Design review of a minibinder for a bacterial DUF86 domain-containing protein

The site on this bacterial DUF86 domain-containing protein is a mostly helical surface where aromatic and aliphatic side chains lie among charged ones. A binder has to cover the nonpolar groups without stripping water from polar groups that it cannot pair. No binder here has been made or tested, and all structures and binding effects are computed predictions.

Target sequence: MTDRDDRIYLEHILECTALIQDYTRNGKAEFMASSIVRDAVLRRLQTMAESTQRLSEELKAKAPEVDWRALAGFRNVLVHDYLGGIDLERVWDAVEFYLPGLETAARDLMEGK

Starting binder, 64 residues: SPSPYSEDSMAFIRAMASMYLRRKREGGGEEVDEELERIIEEAEEAAERGEDPFDTFKRIVRSL

Predicted starting complex, target first:
């Protein structure tokens, strides 16, 4: 039961990372210019963050190098207060510097590594 | 004055640096740990000076 639930959440994480990579394939300039691309990326980040929080503690212990709470914590950094603006630089930073490692970790856990 | 470079910002930088360095280096080691701590220290110092710690992070990792 718990192992099956973890597999579902890992698959969702992998699906989200693949979709984000597809959405951002044309680079940062298009991301900054396209509200459709930005909204798609943000939604996938939000739902993926929920999946990272639902992984069991046993599974997370197998990849201690991953900060599994990072995406949920990013919410405070990604959203400017007040005017509801989104810090697009921080969103792109997550896409560029965080997501590839998360994808690798999720794939390794799916394979039992 | 309140800093836009909060504890959450530093946690974000640490998470990104850790993930980036481990992919760039084959799974870790003392060099990864040393580089990670250096990045964190420099980003913290930048924030204390009122500079953008994210710019500091990106400058360092892009030079590796």
């Amino acid at each position: 039961m718990t192992d099956r639930d973890d597999r579902i959440y890992l698959e969702h994480i992998l699906e989200c990372t693949a979709l984000i990579q597809d959405y951002t394939r044309n680079g940062k300039a298009e991301f900054m210019a396209s509200s459709i691309v930005r909204d798609a990326v943000l939604r996938r980040l939000q739902t993926m963050a929920e999946s990272t929080q639902r992984l069991s503690e046993e599974l997370k212990a197998k990849a201690p190098e991953v900060d599994w709470r990072a995406l949920a914590g990013f919410r405070n950094v990604l959203v400017h207060d007040y005017l509801g603006g989104i810090d697009l630089e921080r969103v792109w930073d997550a896409v560029e510097f965080y997501l590839p490692g998360l994808e690798t970790a999720a794939r390794d856990l799916m394979e039992g590594k | 004055s309140p800093s836009p470079y909060s504890e959450d910002s530093m946690a974000f930088i640490r998470a990104m640096a850790s993930m980036y360095l481990r992919r760039k280096r084959e799974g870790g080691g003392e060099e990864v740990d040393e580089e990670l701590e250096r990045i964190i220290e420099e980003a913290e110092e930048a924030a204390e000076r009122g500079e953008d710690p994210f710019d500091t992070f990106k400058r360092i990792v892009r030079s590796l």

Each candidate is built on the current lead, initially the starting binder, and compared with it. Mutations are always in the binder and carry forward only when a candidate becomes the lead.

1. The first candidate puts alanine in place of Met19 and proline in place of Tyr20, both in helix 1. Met19 lies against target Val66, Tyr98, Gly101 and Leu102, and Tyr20 against target Phe97. The candidate ranks worse. Ala19 only grazes target Glu65 and Gly101, Pro20 hardly reaches Phe97, and binder Arg23 loses target Pro100. Reduced packing and proline's disruption of the helix are both plausible causes.

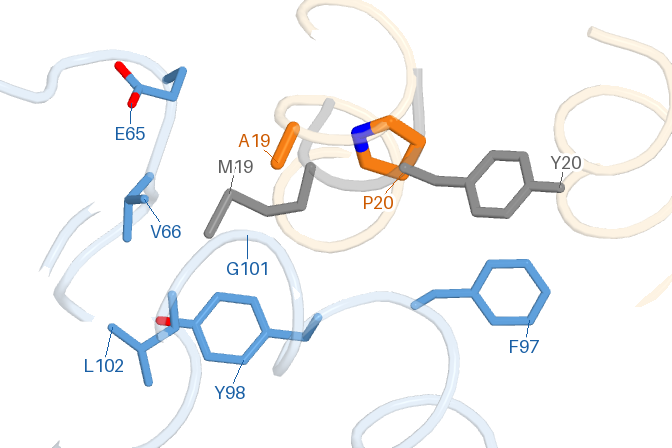
Alanine in place of Met19 and proline in place of Tyr20, with old side chains gray, new ones orange and target residues, including Val66, Phe97 and Tyr98, blue. The close-ups each come from a single predicted structure, whose polar contacts are dashed; the description keeps to bonds found in a majority of the models.

2. Valine goes in place of Arg23, which touches target Pro100 from helix 1, and isoleucine in place of Phe57, which meets target Phe97 from helix 3. Predicted affinity decreases sharply. Val23 still touches Pro100, but Ile57 has no stable partner, and binder Arg62 now leans on Phe97. The beta-branched isoleucine may fit poorly in this helix, although neither mutation is tested alone.

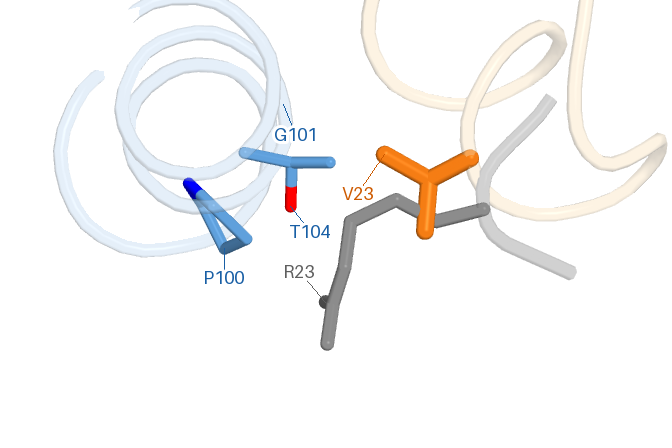
Valine in place of Arg23, near target Pro100, Gly101 and Thr104.

3. Helix 1 takes aspartate in place of Ser9, which skims target Val77, and serine in place of Met19, which covers target Val66, Tyr98, Gly101 and Leu102. The pair is predicted to strengthen binding, and this becomes the current lead. Asp9 stays peripheral, while Ser19 rests on Tyr98 and hydrogen-bonds to the backbone of Tyr98 and Gly101. A small hydroxyl-bearing side chain probably suits this accessible main chain, though Asp9 may also contribute.

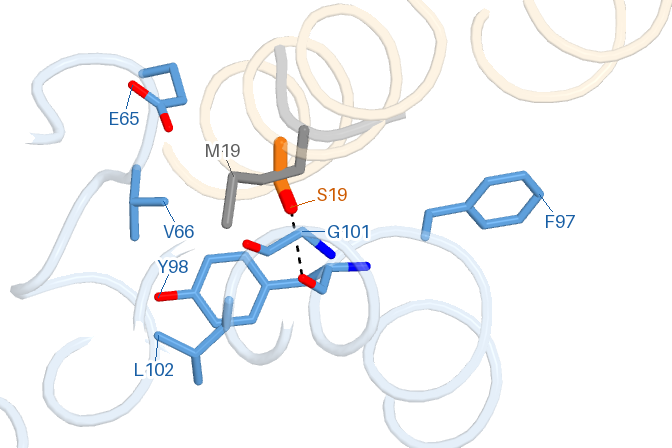
Serine in place of Met19, near target Val66, Tyr98, Gly101 and Leu102.

4. This candidate has leucine in place of Ala15 and histidine in place of Phe57. Ala15, in helix 1, sits against target Asp67 and Tyr98, and Phe57 against target Phe97. The predicted loss is large. The binder cannot be placed reliably, so its new contacts are unknown. Leucine may crowd a tight spot, or the more polar histidine may suit its surroundings poorly.

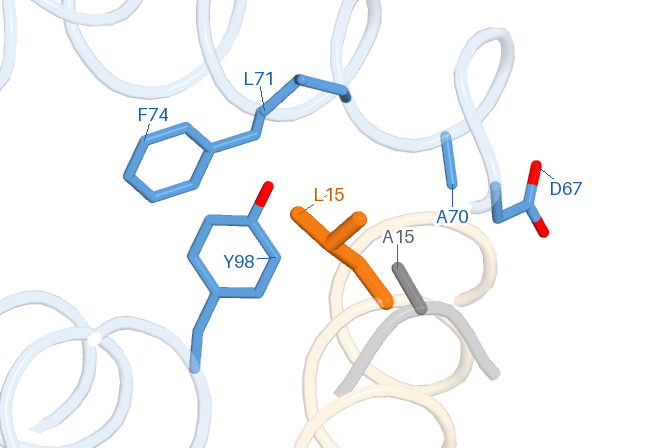
Leucine in place of Ala15, near target Asp67, Phe74 and Tyr98.

5. Tryptophan goes in place of both Phe12 and Phe54. From helix 1, Phe12 contacts target Phe74, Arg90 and Ala94, while Phe54 reaches the same arginine from helix 3. Predicted affinity decreases. Trp54 keeps Arg90, but Trp12 holds only Phe74, and binder Met16 picks up Ala94. The larger ring seems to fit less well at position 12.

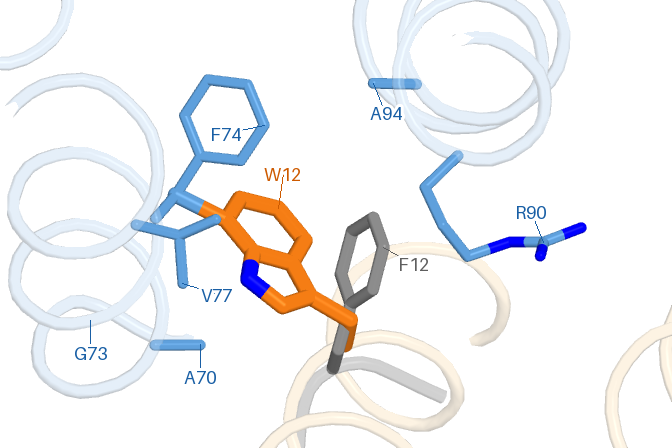
Tryptophan in place of Phe12, near target Phe74, Arg90 and Ala94.

6. The mutations are valine in place of Tyr20, serine in place of Gly29 in a loop, and glutamate in place of Asp33 in helix 2. Only Tyr20 has a steady partner, target Phe97. The ranking is essentially unchanged, and the current lead stays. Val20 keeps that contact, and binder Ser19 adds a hydrogen bond to the Phe97 backbone. Position 20 apparently does not need a ring.

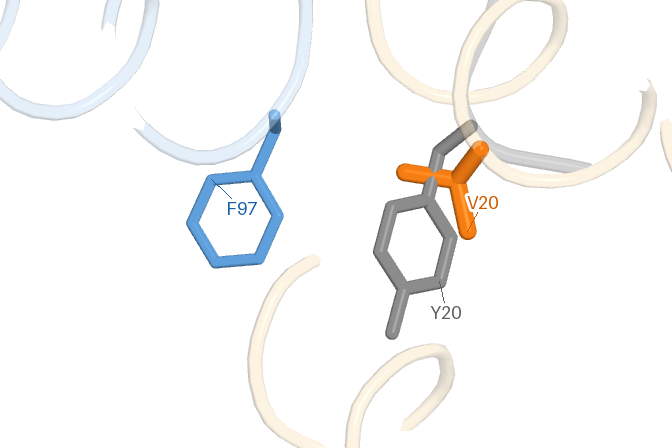
Valine in place of Tyr20, beside target Phe97.

7. Glutamine in place of Asp8 in helix 1 accompanies alanine in place of both Lys58 and Val61 in helix 3. Asp8 brushes target Asn76 and Val77. Lys58 forms a salt bridge with target Asp93, near the like-charged Arg90, and joins Val61 against target Phe97. The set is predicted to weaken binding. Ala61 still meets Phe97, but Ala58 scarcely reaches the target. Gln8 hydrogen-bonds to Asn76, and binder Asp9 and Arg62 form salt bridges with Arg90 and Asp93, respectively. These additions apparently cannot offset the shortened side chains and the loss of binder Ser18's hydrogen bond to the target Glu65 backbone.

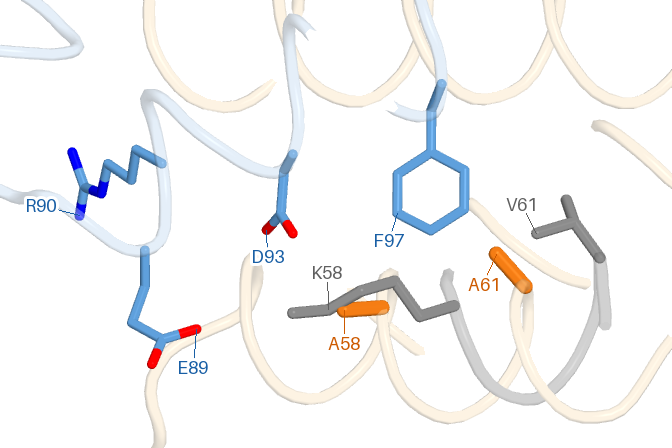
Alanine in place of Lys58 and Val61, near target Arg90, Asp93 and Phe97.

8. Helix 1 receives tryptophan in place of Ser19, valine in place of Tyr20 and tyrosine in place of Arg23. Ser19 bonds to the target backbone at Tyr98 and Gly101, while the others touch target Phe97 and Pro100, respectively. The result is a predicted loss. Trp19 spreads over target Glu65, Val66, Tyr98, Gly101 and Ala105 without those hydrogen bonds. Val20 keeps Phe97, and Tyr23 finds no lasting contact. Broader coverage may be a poor trade for serine's close polar fit.

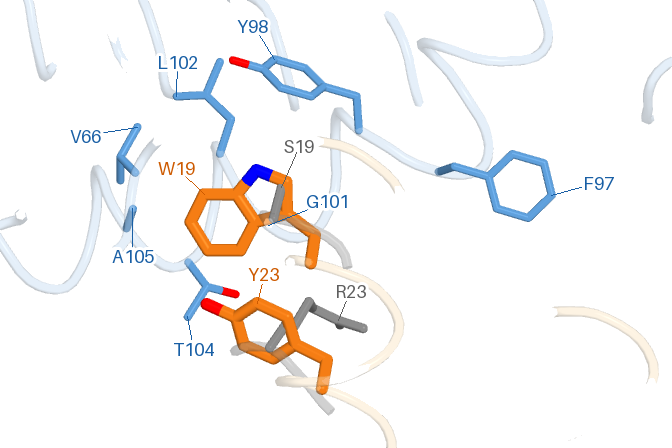
Tryptophan in place of Ser19 and tyrosine in place of Arg23, near target Val66, Tyr98, Gly101 and Ala105.

9. This candidate combines leucine in place of Phe12, glutamine in place of Ser19 and alanine in place of Lys58. On the target, Phe12 touches Phe74, Arg90 and Ala94, Ser19 bonds to Tyr98 and Gly101, and Lys58 engages Asp93 and Phe97. The candidate ranks far worse. No dependable bound arrangement emerges, perhaps because separate parts of the interface are disturbed at once.

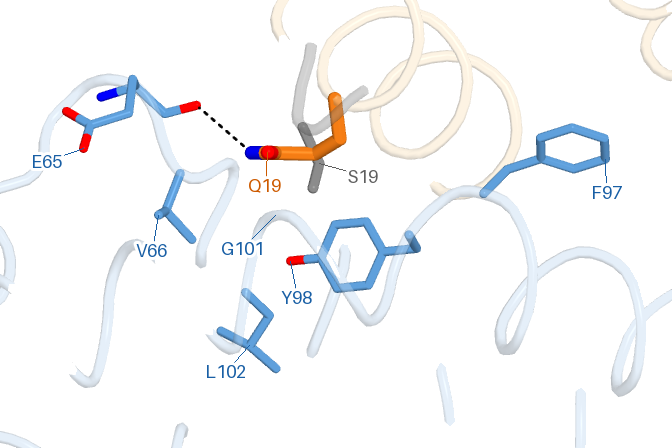
Glutamine in place of Ser19, near target Phe97, Tyr98 and Gly101.

10. Methionine goes in place of Phe12, tyrosine in place of Arg23 and leucine in place of Phe57. The old residues meet the target's Phe74 patch, Pro100 and Phe97, respectively. Predicted affinity holds about level, and the current lead is kept. Met12 contacts target Phe74, Val77, Arg90 and Ala94, Tyr23 touches Pro100, and binder Ala15 gains Phe74, while Leu57 loses Phe97. Flexible, nonpolar methionine seems able to stand in for the ring, and the contact from position 57 appears dispensable in this combination.

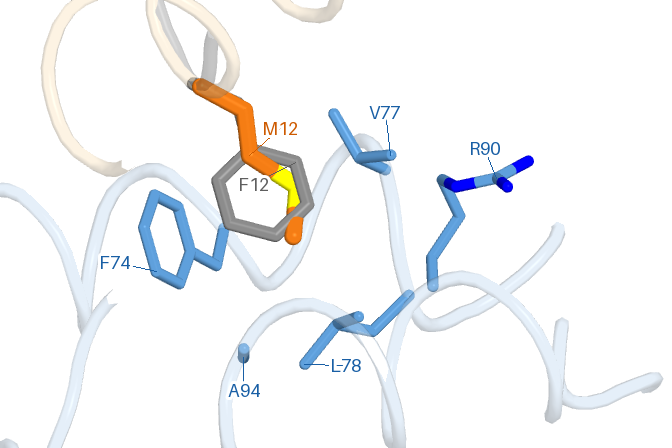
Methionine in place of Phe12, near target Phe74, Val77, Arg90 and Ala94.

11. The mutations are glutamine in place of Phe12, which lies on target Phe74, Arg90 and Ala94, and aspartate in place of Phe57, which lies on target Phe97. They are predicted to diminish binding greatly. The binder's position is too uncertain to assign contacts. Polar side chains probably pay a price for shedding water beside these aromatic surfaces.

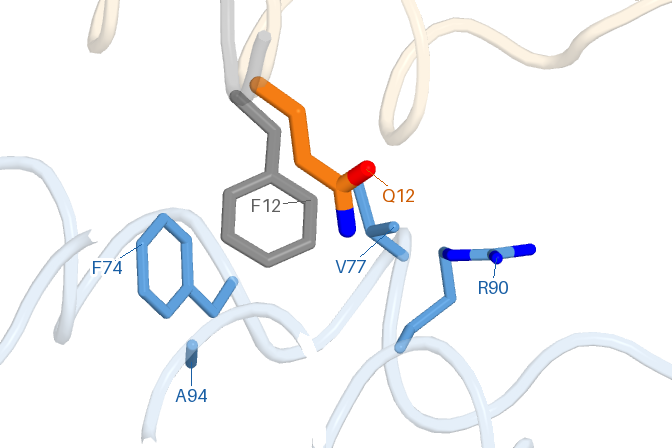
Glutamine in place of Phe12, overlaid on the current lead's pose near target Phe74, Val77, Arg90 and Ala94.

12. Aspartate in place of Phe12 comes with lysine in place of Arg22 in helix 1 and alanine in place of Arg62 in helix 3. Phe12 covers the target's Phe74 patch, Arg22 touches target Glu65, and Arg62 forms a salt bridge with target Glu96. A large predicted loss follows. Lys22 keeps Glu65, but Asp12 and Ala62 both disengage. The missing ring and bridge likely outweigh a new salt bridge from binder Lys58 to target Glu89.

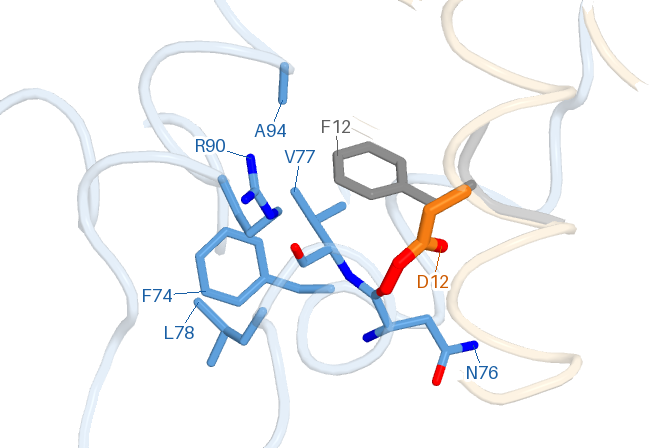
Aspartate in place of Phe12, near target Phe74, Val77, Leu78 and Arg90.

13. This candidate has leucine in place of Arg22, valine in place of Arg23 and alanine in place of Val32. The arginines touch target Glu65 and Pro100, respectively, while Val32 in helix 2 has no regular target partner. Predicted affinity increases, making this the current lead. Leu22 keeps Glu65 and adds target Gly101, Val23 keeps Pro100, and Ala32 stays off the interface. Neither arginine forms a salt bridge with the target, so compact nonpolar residues may supply the packing at less cost in lost mobility and hydration. The individual contributions are unresolved.

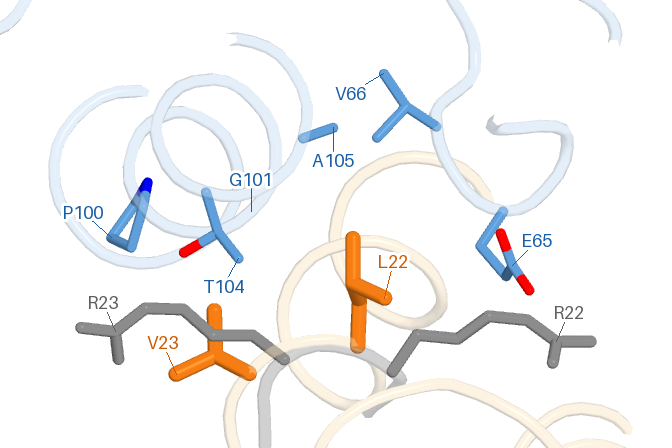
Leucine in place of Arg22 and valine in place of Arg23, near target Glu65, Pro100 and Gly101.

14. Aspartate goes in place of both Pro4, a loop residue with no stable target contact, and Phe12, which here touches target Phe74 and Ala94. The candidate ranks worse. Asp4 remains unengaged, and Asp12 lies against target Phe74 and Val77 but loses Ala94. Binder Ser18 also loses its hydrogen bond to target Glu65. A carboxylate is probably costly against this nonpolar patch even when it makes contact.

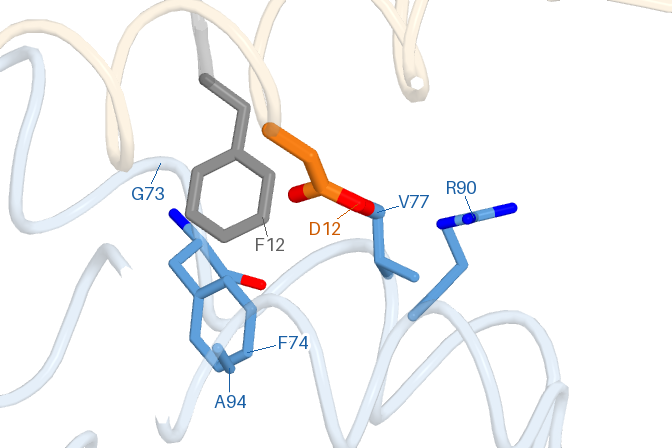
Aspartate in place of Phe12, near target Phe74, Val77 and Ala94.

15. The mutations are leucine in place of Pro2, tyrosine in place of Val23 and tyrosine in place of Phe54. Pro2 is in a loop off the interface, Val23 touches target Pro100, and Phe54 touches target Arg90. There is little predicted change, so the current lead stands. Both tyrosines retain those partners, and binder Ser19 gains a backbone hydrogen bond to target Leu102 as binder Leu22 loses target Gly101. Positions 23 and 54 appear to tolerate tyrosine.

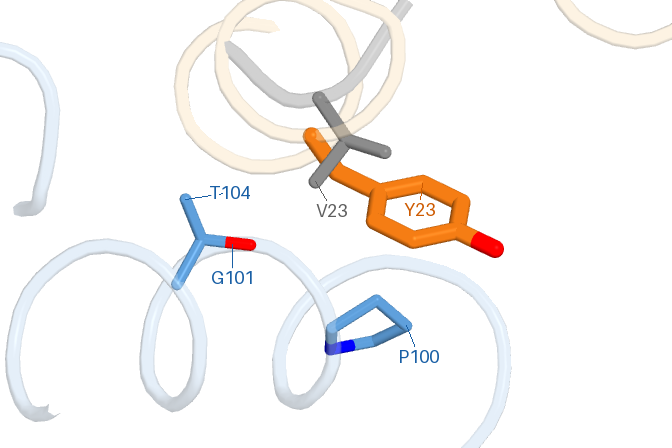
Tyrosine in place of Val23, near target Pro100, Gly101 and Thr104.

16. Leucine goes in place of Met16, valine in place of Tyr20 and proline in place of Glu30. In helix 1, Met16 contacts target Asp93 and Phe97, and Tyr20 shares Phe97. Glu30 in helix 2 has no steady target partner. The combination is predicted to boost binding and becomes the current lead. Leu16 keeps the methionine's partners and adds target Tyr98, which binder Ala15 gives up. Val20 stays on Phe97, binder Ser19 bonds to that residue's backbone, and Pro30 remains off the interface. Since Val20 and that bond also appear in the neutral candidate 6, leucine's fit or a structural effect of proline is the likelier cause.

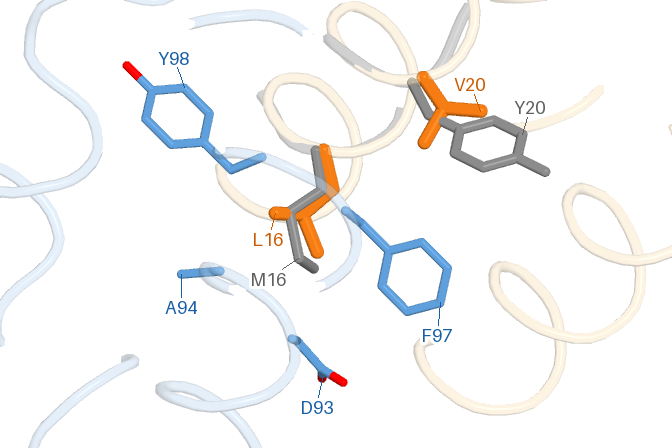
Leucine in place of Met16 and valine in place of Tyr20, near target Asp93, Phe97 and Tyr98.

Candidate 16 is the best design overall and also carries the mutations of candidates 3 and 13. It ranks far better than the starting binder, and its interface is predicted with confidence.

Final sequence: SPSPYSEDDMAFIRALASSVLLVKREGGGPEADEELERIIEEAEEAAERGEDPFDTFKRIVRSL

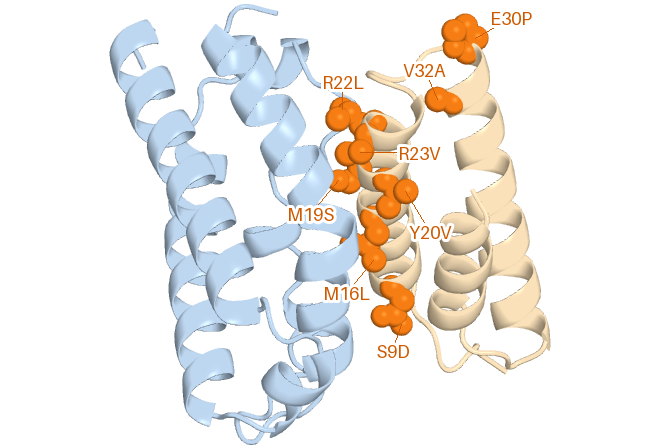
The final complex, with the target pale blue, the binder pale orange and side chains that differ from the start as orange spheres.

The predictions favor a largely nonpolar helix 1 with well-placed hydrogen bonds. Binder Phe12 covers target Phe74, Val77, Leu78, Arg90 and Ala94, with methionine a possible substitute. Small residues suit binder positions 15 and 19, especially a serine at 19 that reaches the target backbone at Phe97, Tyr98 and Gly101. Aliphatic residues at binder positions 16, 20, 22 and 23 pack around it, while binder Asp8 and Ser18 hydrogen-bond to target Asn76 and Glu65, respectively.

On helix 3, the favored design keeps Phe54 against target Arg90 and both Phe57 and Val61 against target Phe97. The positive charges of Lys58 and Arg62 pair with target Asp93 and Glu96. Although grouped mutations leave individual effects uncertain, the predictions argue against polar or oversized residues at binder position 12, bulk at 15 or 19, proline at 20, isoleucine or polar residues at 57, and removal of the salt bridges at 58 and 62.